Scientist: How does a nanobody grip a surface where aromatic rings, which tend to avoid water, sit among polar groups that need hydrogen-bond partners? The target is an Fe-S-cluster-containing protein from Pseudomonadota.

Its sequence is: MQSVPTESAHTLPAGTFGAWLKSTRASLQGEGGSDVPCGDCVGCCVSSYFIPLRPKDTAALHEIPAKFLSATQPRGNWVMGYRDDGTCPMLRDRKCSIYAHRPQTCRDYDCRVFAAAGMEAGGPDKSVINERVRAWRFTYADEADHAAHRAVQAAATFIREKREHFPGGRAPTAPTGVAVLAVKVYELFLDEAAERRDAEALAADVVKMARAFDAASTDLR

The starting nanobody is: EVQLLESGGGLVQPGGSLRLSCAASGRTDSRFAMGWFRQAPGKGREFVATIVVSDGKTYYGDSVKGRFTISRDNSKNTAYLQMNSLRAEDTAVYYCAALDLTDIKVLGPGAFDYWGQGTQVTVSS

Here is the predicted structure of the unmutated complex.
Amino acid sequence: MQSVPTESAHTLPAGTFGAWLKSTRASLQGEGGSDVPCGDCVGCCVSSYFIPLRPKDTAALHEIPAKFLSATQPRGNWVMGYRDDGTCPMLRDRKCSIYAHRPQTCRDYDCRVFAAAGMEAGGPDKSVINERVRAWRFTYADEADHAAHRAVQAAATFIREKREHFPGGRAPTAPTGVAVLAVKVYELFLDEAAERRDAEALAADVVKMARAFDAASTDLR
Amino acid sequence: EVQLLESGGGLVQPGGSLRLSCAASGRTDSRFAMGWFRQAPGKGREFVATIVVSDGKTYYGDSVKGRFTISRDNSKNTAYLQMNSLRAEDTAVYYCAALDLTDIKVLGPGAFDYWGQGTQVTVSS
């Protein structure tokens, strides 16, 4: 738990919450990647992540050594594994060696999503990313920004705590899945009455909104 | 859903061997990776080994490479961790884990979602 606060200004500006949320939702719908102000952070590259690759990631698929690629489903999709020390095979000298051609997953991913959702990126095995997540600080242009942040947090809490009420028990359990879903469906949680709704009904609306969000995407699904 | 149950832990002398099993209920077909992690008292959870079900590719943590082997029996939905040349520092609770590699809706790095309750391995010094 929290034993000693991280000291002295080890915080990082995450940007204005409303602007970040709008940009992130657009990115999730295929409108370009995130411009995450990571600086020299390589936290996600050193955390034993499998990286999904889509059929259109042709340059990345060409550059990644075959021993790190595994075919997945649907046909034409792949995943990149990691080295024995848990680091991305394309990490060299603390930089992505294929940055200009990195997979869409890496262009879309933004660990500020965990700070927005009020959660950690993972358990004790994700300590490097968790430290970065705890350092992010949003600013707020107005009360609407504050309300949106609270709604994202409430959505994430609902997804985690009411998983059994989702159709077929099919709520995400991975932190990334929870946080991303919360960003997609936060509008259901702007209404303070949402917390008093029947959990099965609310979960059904979460699924319906997420499907509508994904259907509006410019990427193939 | 996938539920995971570990077995095969126990007490063993240094230099000995153990084989851990992880039985999965539900489908852990070609779209999954299965793995083992461990946690010693007072330490963080450490990556041990991973196998990608579709093609059998394996990944090992540096501390166990050459001594441990992960494998899978597809007909039994079971992953195995063969642990040889055990050392006192291998003492830990070992957790089986699984990840659905095709969950594109995550849109980020894949991390293991499904975890067993753990099985204790003790290497007596």

Colleague: Every structure and binding outcome here is computed, not measured. Numbering runs sequentially along each chain, without an antibody scheme. At the start, all three binding loops, CDR1 to CDR3, meet at target F50, while the binder's S54, D55 and K57 hydrogen-bond to target A71, S70 and L69. Each mutant is built on, and compared with, the current lead.

Scientist: What does A33V+S54Q+L101N+G108K do across the three loops?

Colleague: It ranks far worse. Originally, A33 and L101 rest against target F50, S54 bonds to the backbone of target A71, and G108 just brushes the surface. The mutant has no reliable pose. Making a nonpolar contact polar, or crowding a small residue's space, could be responsible.

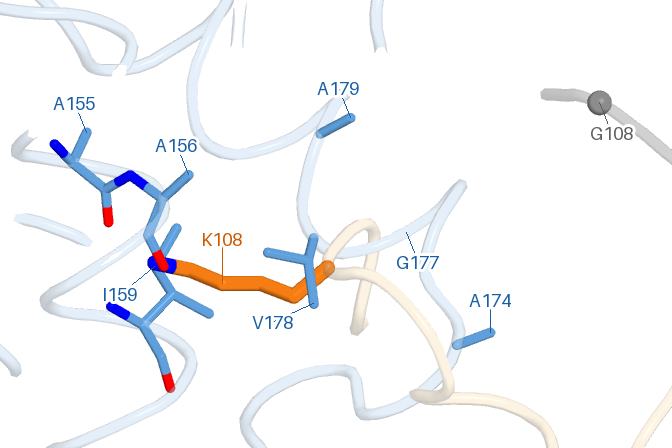
G108K is overlaid on the earlier pose near target A174, G177 and V178, with old side chains gray, new ones orange and target residues blue. The close-ups each come from a single predicted structure, whose polar contacts are dashed; only those that persist from model to model count as bonds in the text.

Scientist: And D55E in CDR2, together with I104F+V106I+G108T in CDR3?

Colleague: Predicted affinity is lower. In the lead, D55 hydrogen-bonds to target S70, I104 lies against target R54, and V106 against target T176. Every replacement is larger, so crowding is plausible, but the mutant's placement is too uncertain to tell.

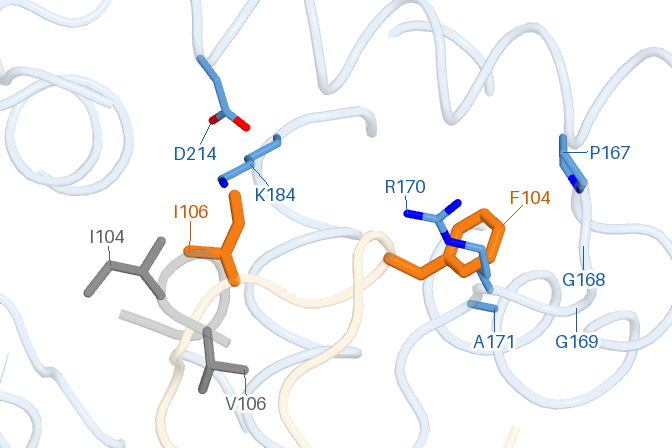
I104F+V106I is overlaid on the earlier pose near target P167, R170 and K184.

Scientist: What about D55M+K57Q, both in CDR2?

Colleague: That pair ranks much worse, with no dependable pose. Methionine cannot reproduce the aspartate's hydrogen bond to target S70, and glutamine, shorter than lysine and neutral, may not reach the backbone of target L69. Either loss could matter.

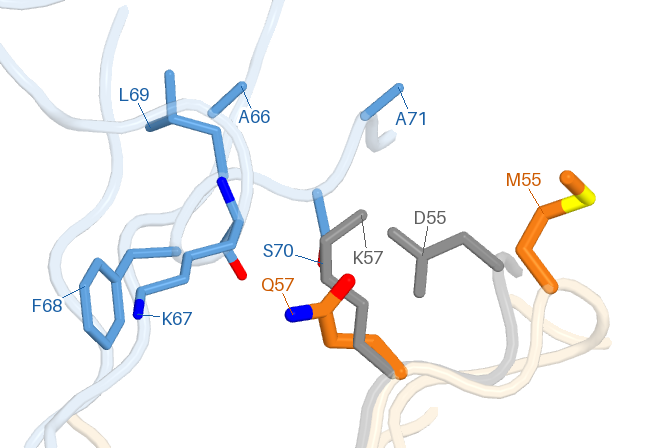
D55M+K57Q is overlaid on the earlier pose beside target K67, L69 and S70.

Scientist: How does K57R+A111L fare?

Colleague: Predicted affinity is far lower, so the starting design remains the lead. Arginine keeps the charge but changes the geometry of the group that bonds to target L69. In CDR3, leucine adds bulk where A111 meets target Y49. Both might fit poorly, though no trustworthy pose shows how.

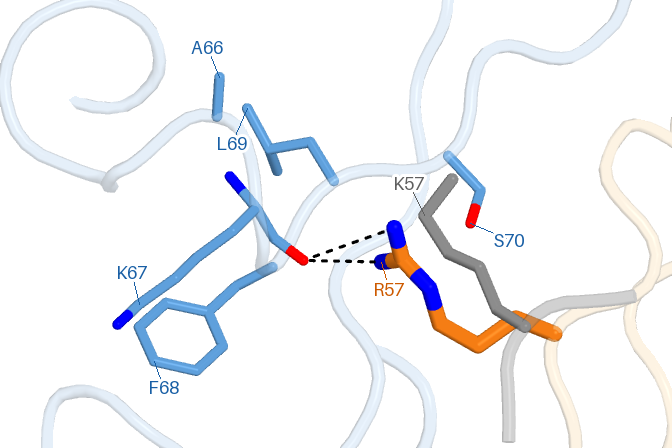
K57R is shown with target K67, F68 and L69.

Scientist: What happens with P109I alone, in CDR3?

Colleague: It ranks better and becomes the current lead. Isoleucine contacts the same target residues as proline: Y49, I51 and Y109. The partners alone therefore don't explain the gain. A branched side chain may fill this nonpolar patch better, or removing proline may let the loop relax.

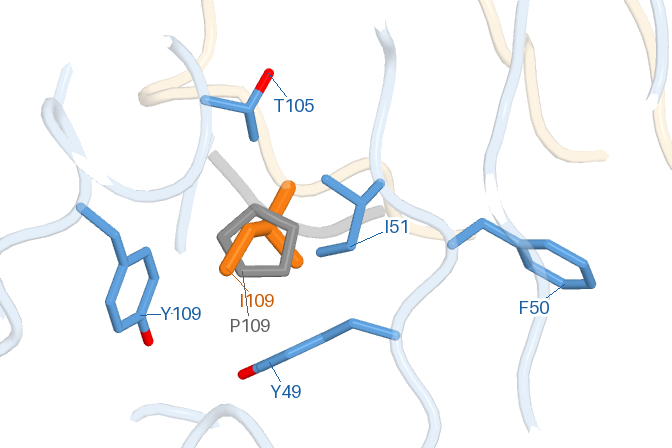
P109I is shown with target Y49, I51 and Y109.

Scientist: And T102Y+K105W+G110D+A111G, in the same loop?

Colleague: Predicted affinity is higher, and all four carry forward. The binder's position 102 trades target Q73 for target P74 and N77. W105 reaches target Y109, whereas the lysine has no consistent partner. Positions 110 and 111 give up faint contacts. The pose shifts too, bringing binder R31 onto target Q73 and taking binder L107 off target L28. Added aromatic surface may help, but no substitution earns individual credit.

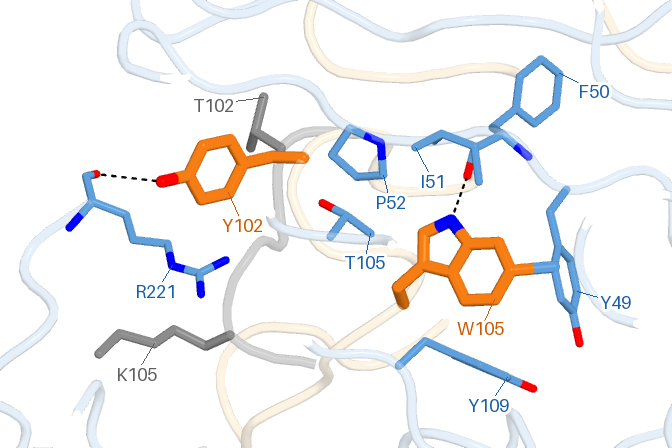
T102Y+K105W is shown near target Y49, P52 and Y109, with the old binder overlaid on the new pose.

Scientist: What comes of Y59F+L107Q?

Colleague: The mutant ranks far worse and cannot be placed with confidence. In the lead, Y59 of CDR2 lies against target F50, G81 and Y82, while L107 of CDR3 has no stable contact. Phenylalanine removes only a hydroxyl, which may matter, but a polar glutamine could equally disturb CDR3.

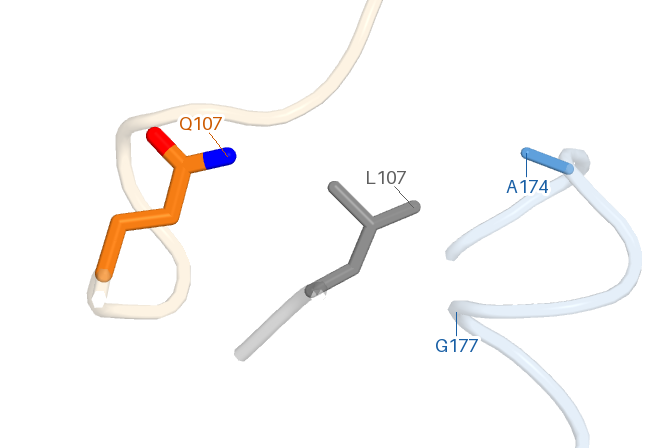
L107Q is overlaid on the earlier pose near target A174 and G177.

Scientist: How about S30D+L107A?

Colleague: Predicted affinity is essentially unchanged, and the lead stays. In CDR1, serine and aspartate both merely skim target A71, T72 and Q73, while A107 picks up a glancing contact with target A174. Both positions appear peripheral in this pose.

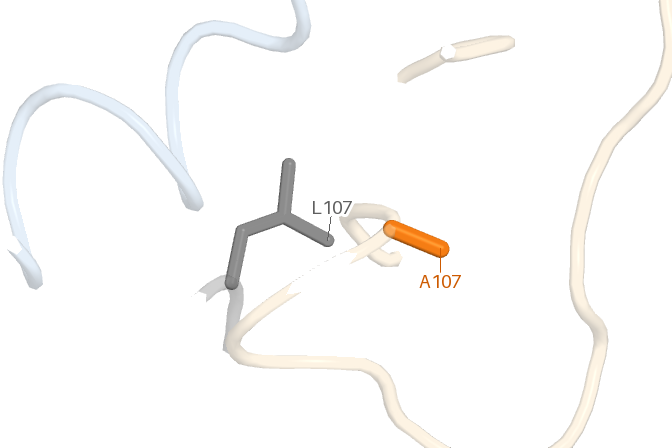
L107A is shown with the old binder overlaid on the new pose and no target residue close enough to draw.

Scientist: What does V106G do in CDR3?

Colleague: It ranks worse. Valine lightly touches target L28 and T176, and glycine grazes target T176, G177 and V180. The binder's W105 and I109 even gain contacts, with target P172 and T176 respectively, so contacts don't explain the drop. Glycine may make the loop too flexible.

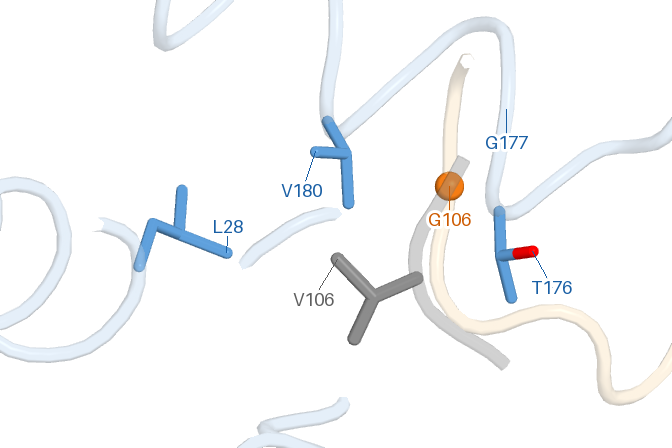
V106G is shown with target L28, T176, G177 and V180.

Scientist: And T50P in CDR2, with L101F+I109P+F112P in CDR3?

Colleague: Predicted affinity is much lower, and the pose is different. T50 and L101 both contact target F50 in the lead, but neither replacement holds onto the target. Instead, P112 meets target F50 and P109 meets target Y49, from positions that have no steady partner in the current lead. The prolines may reshape the backbone and displace the original contacts.

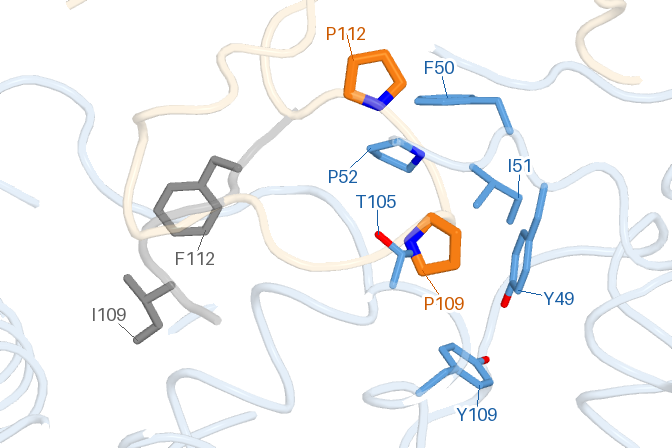
I109P+F112P is shown near target Y49, F50 and I51, with the old binder overlaid on the new pose.

Scientist: What about W105Y by itself?

Colleague: This one ranks worse. The pose shifts, and the CDR3 tyrosine settles against target P172 and V180 instead of target Y109. Since this substitution is isolated, it suggests that aromatic character alone is insufficient and that tryptophan's larger ring system suits the site better.

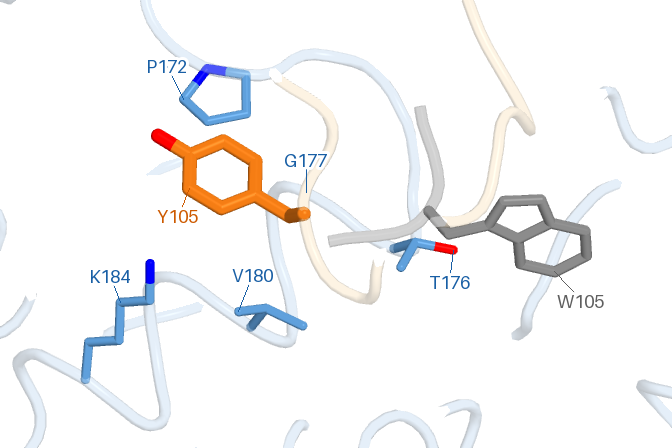
W105Y is shown near target P172, T176 and V180, with the old binder overlaid on the new pose.

Scientist: Where does T50M+Y59D+L107F+F112P land?

Colleague: It ranks far worse, without a credible pose. T50 and Y59 both border target F50 in the lead, so the mutant lengthens one neighbor of that ring and gives another a charge, which plausibly spoils the fit. L107 and F112 lack steady target contacts, but replacing them could alter CDR3's shape.

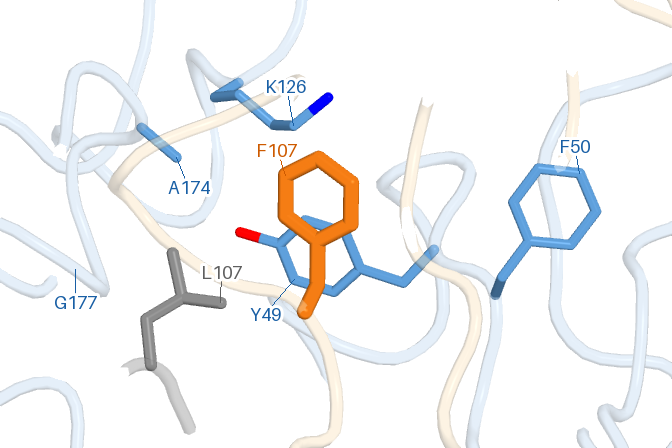
L107F is overlaid on the earlier pose near target Y49, F50 and K126.

Scientist: And T50I+Y59H, within CDR2?

Colleague: Predicted affinity is again far lower. I50 keeps the threonine's contact with target F50, but H59 retains only target Y82, losing target F50 and G81. That points to the smaller, more polar ring, although isoleucine may share the blame.

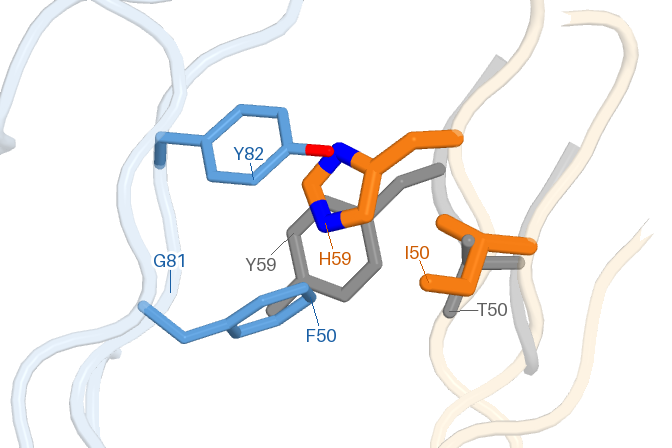
T50I+Y59H is shown with target F50, G81 and Y82.

Scientist: What does V52I+D113Q give?

Colleague: It ranks better and takes over as the current lead. In CDR2, I52 stays against target F50, and its extra carbon may fill the space more snugly. In CDR3, Q113 loses the aspartate's hydrogen bonds to target T173 and the backbone of target A174. Those bonds appear dispensable in this combination, but either substitution could drive the gain.

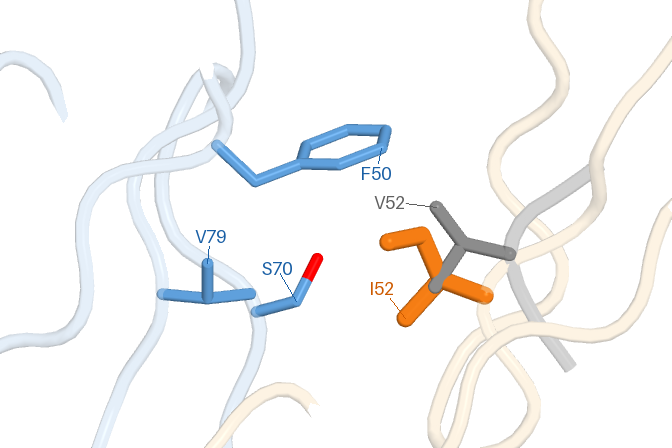
V52I is shown with target F50, S70 and V79.

Scientist: How does K57I+Y59T fare in CDR2?

Colleague: Predicted affinity is far lower, and no reliable pose emerges. In the lead, K57 lies along target K67 and bonds to the backbone of target L69, a bond isoleucine's side chain cannot make. Threonine is probably too small to span target F50, G81 and Y82 as Y59 does.

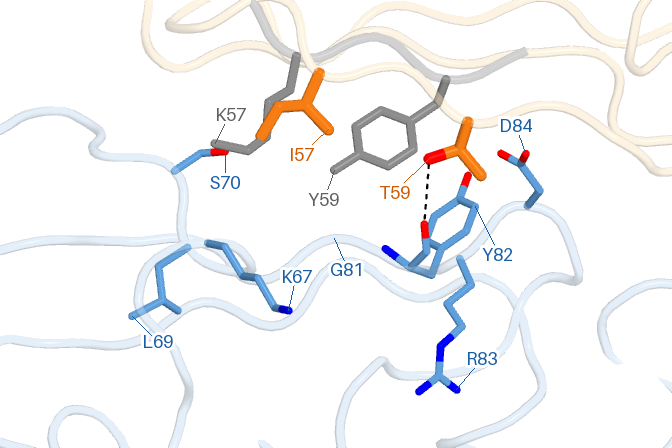
K57I+Y59T is shown with target K67, L69, G81 and Y82.

Scientist: Which design is best overall?

Colleague: The one carrying V52I+T102Y+K105W+P109I+G110D+A111G+D113Q. It ranks far better than the start, and its predicted interface is moderately confident.

Its sequence is: EVQLLESGGGLVQPGGSLRLSCAASGRTDSRFAMGWFRQAPGKGREFVATIIVSDGKTYYGDSVKGRFTISRDNSKNTAYLQMNSLRAEDTAVYYCAALDLYDIWVLGIDGFQYWGQGTQVTVSS

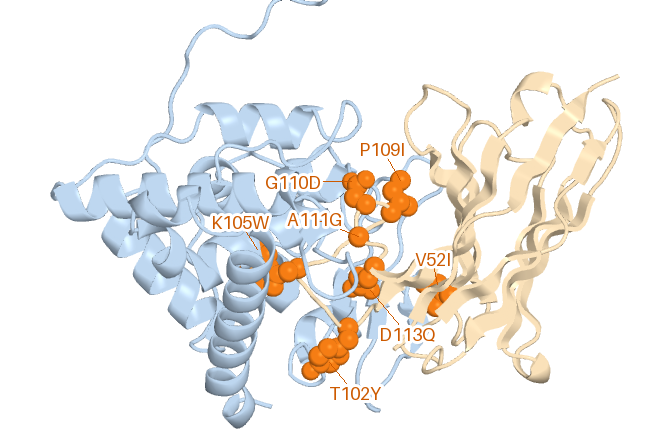
The whole final complex is shown with the target pale blue, the binder pale orange and side chains that differ from the start as orange spheres.

Scientist: So what does this target want from a binder?

Colleague: The predictions favor a largely nonpolar collar around target F50, formed by the binder's T50, I52, Y59, L99 and L101. Beside it, they favor polar side chains, S54, D55 and K57, that hydrogen-bond along target L69 to A71.

In CDR3 they favor large aromatics, most clearly tryptophan over tyrosine at 105. In the final model, W105 contacts target L28, D108, Y109 and V180, while Y102 meets target R54, P74 and N77. The binder's I104 and L107 add nonpolar contact around target P52, and its D110 forms a salt bridge with target K126. This loop's contacts vary between models: isoleucine ranks better than proline at 109 when introduced, yet is not among the final contacts.

The predictions argue against glycine at binder position 106 and against combinations that add several prolines. Every mutant that changes the binder's T50, D55, K57, Y59 or L101 also ranks worse. Those substitutions always come with others, so individual blame is uncertain, but the predictions favor keeping these residues, even over close chemical relatives.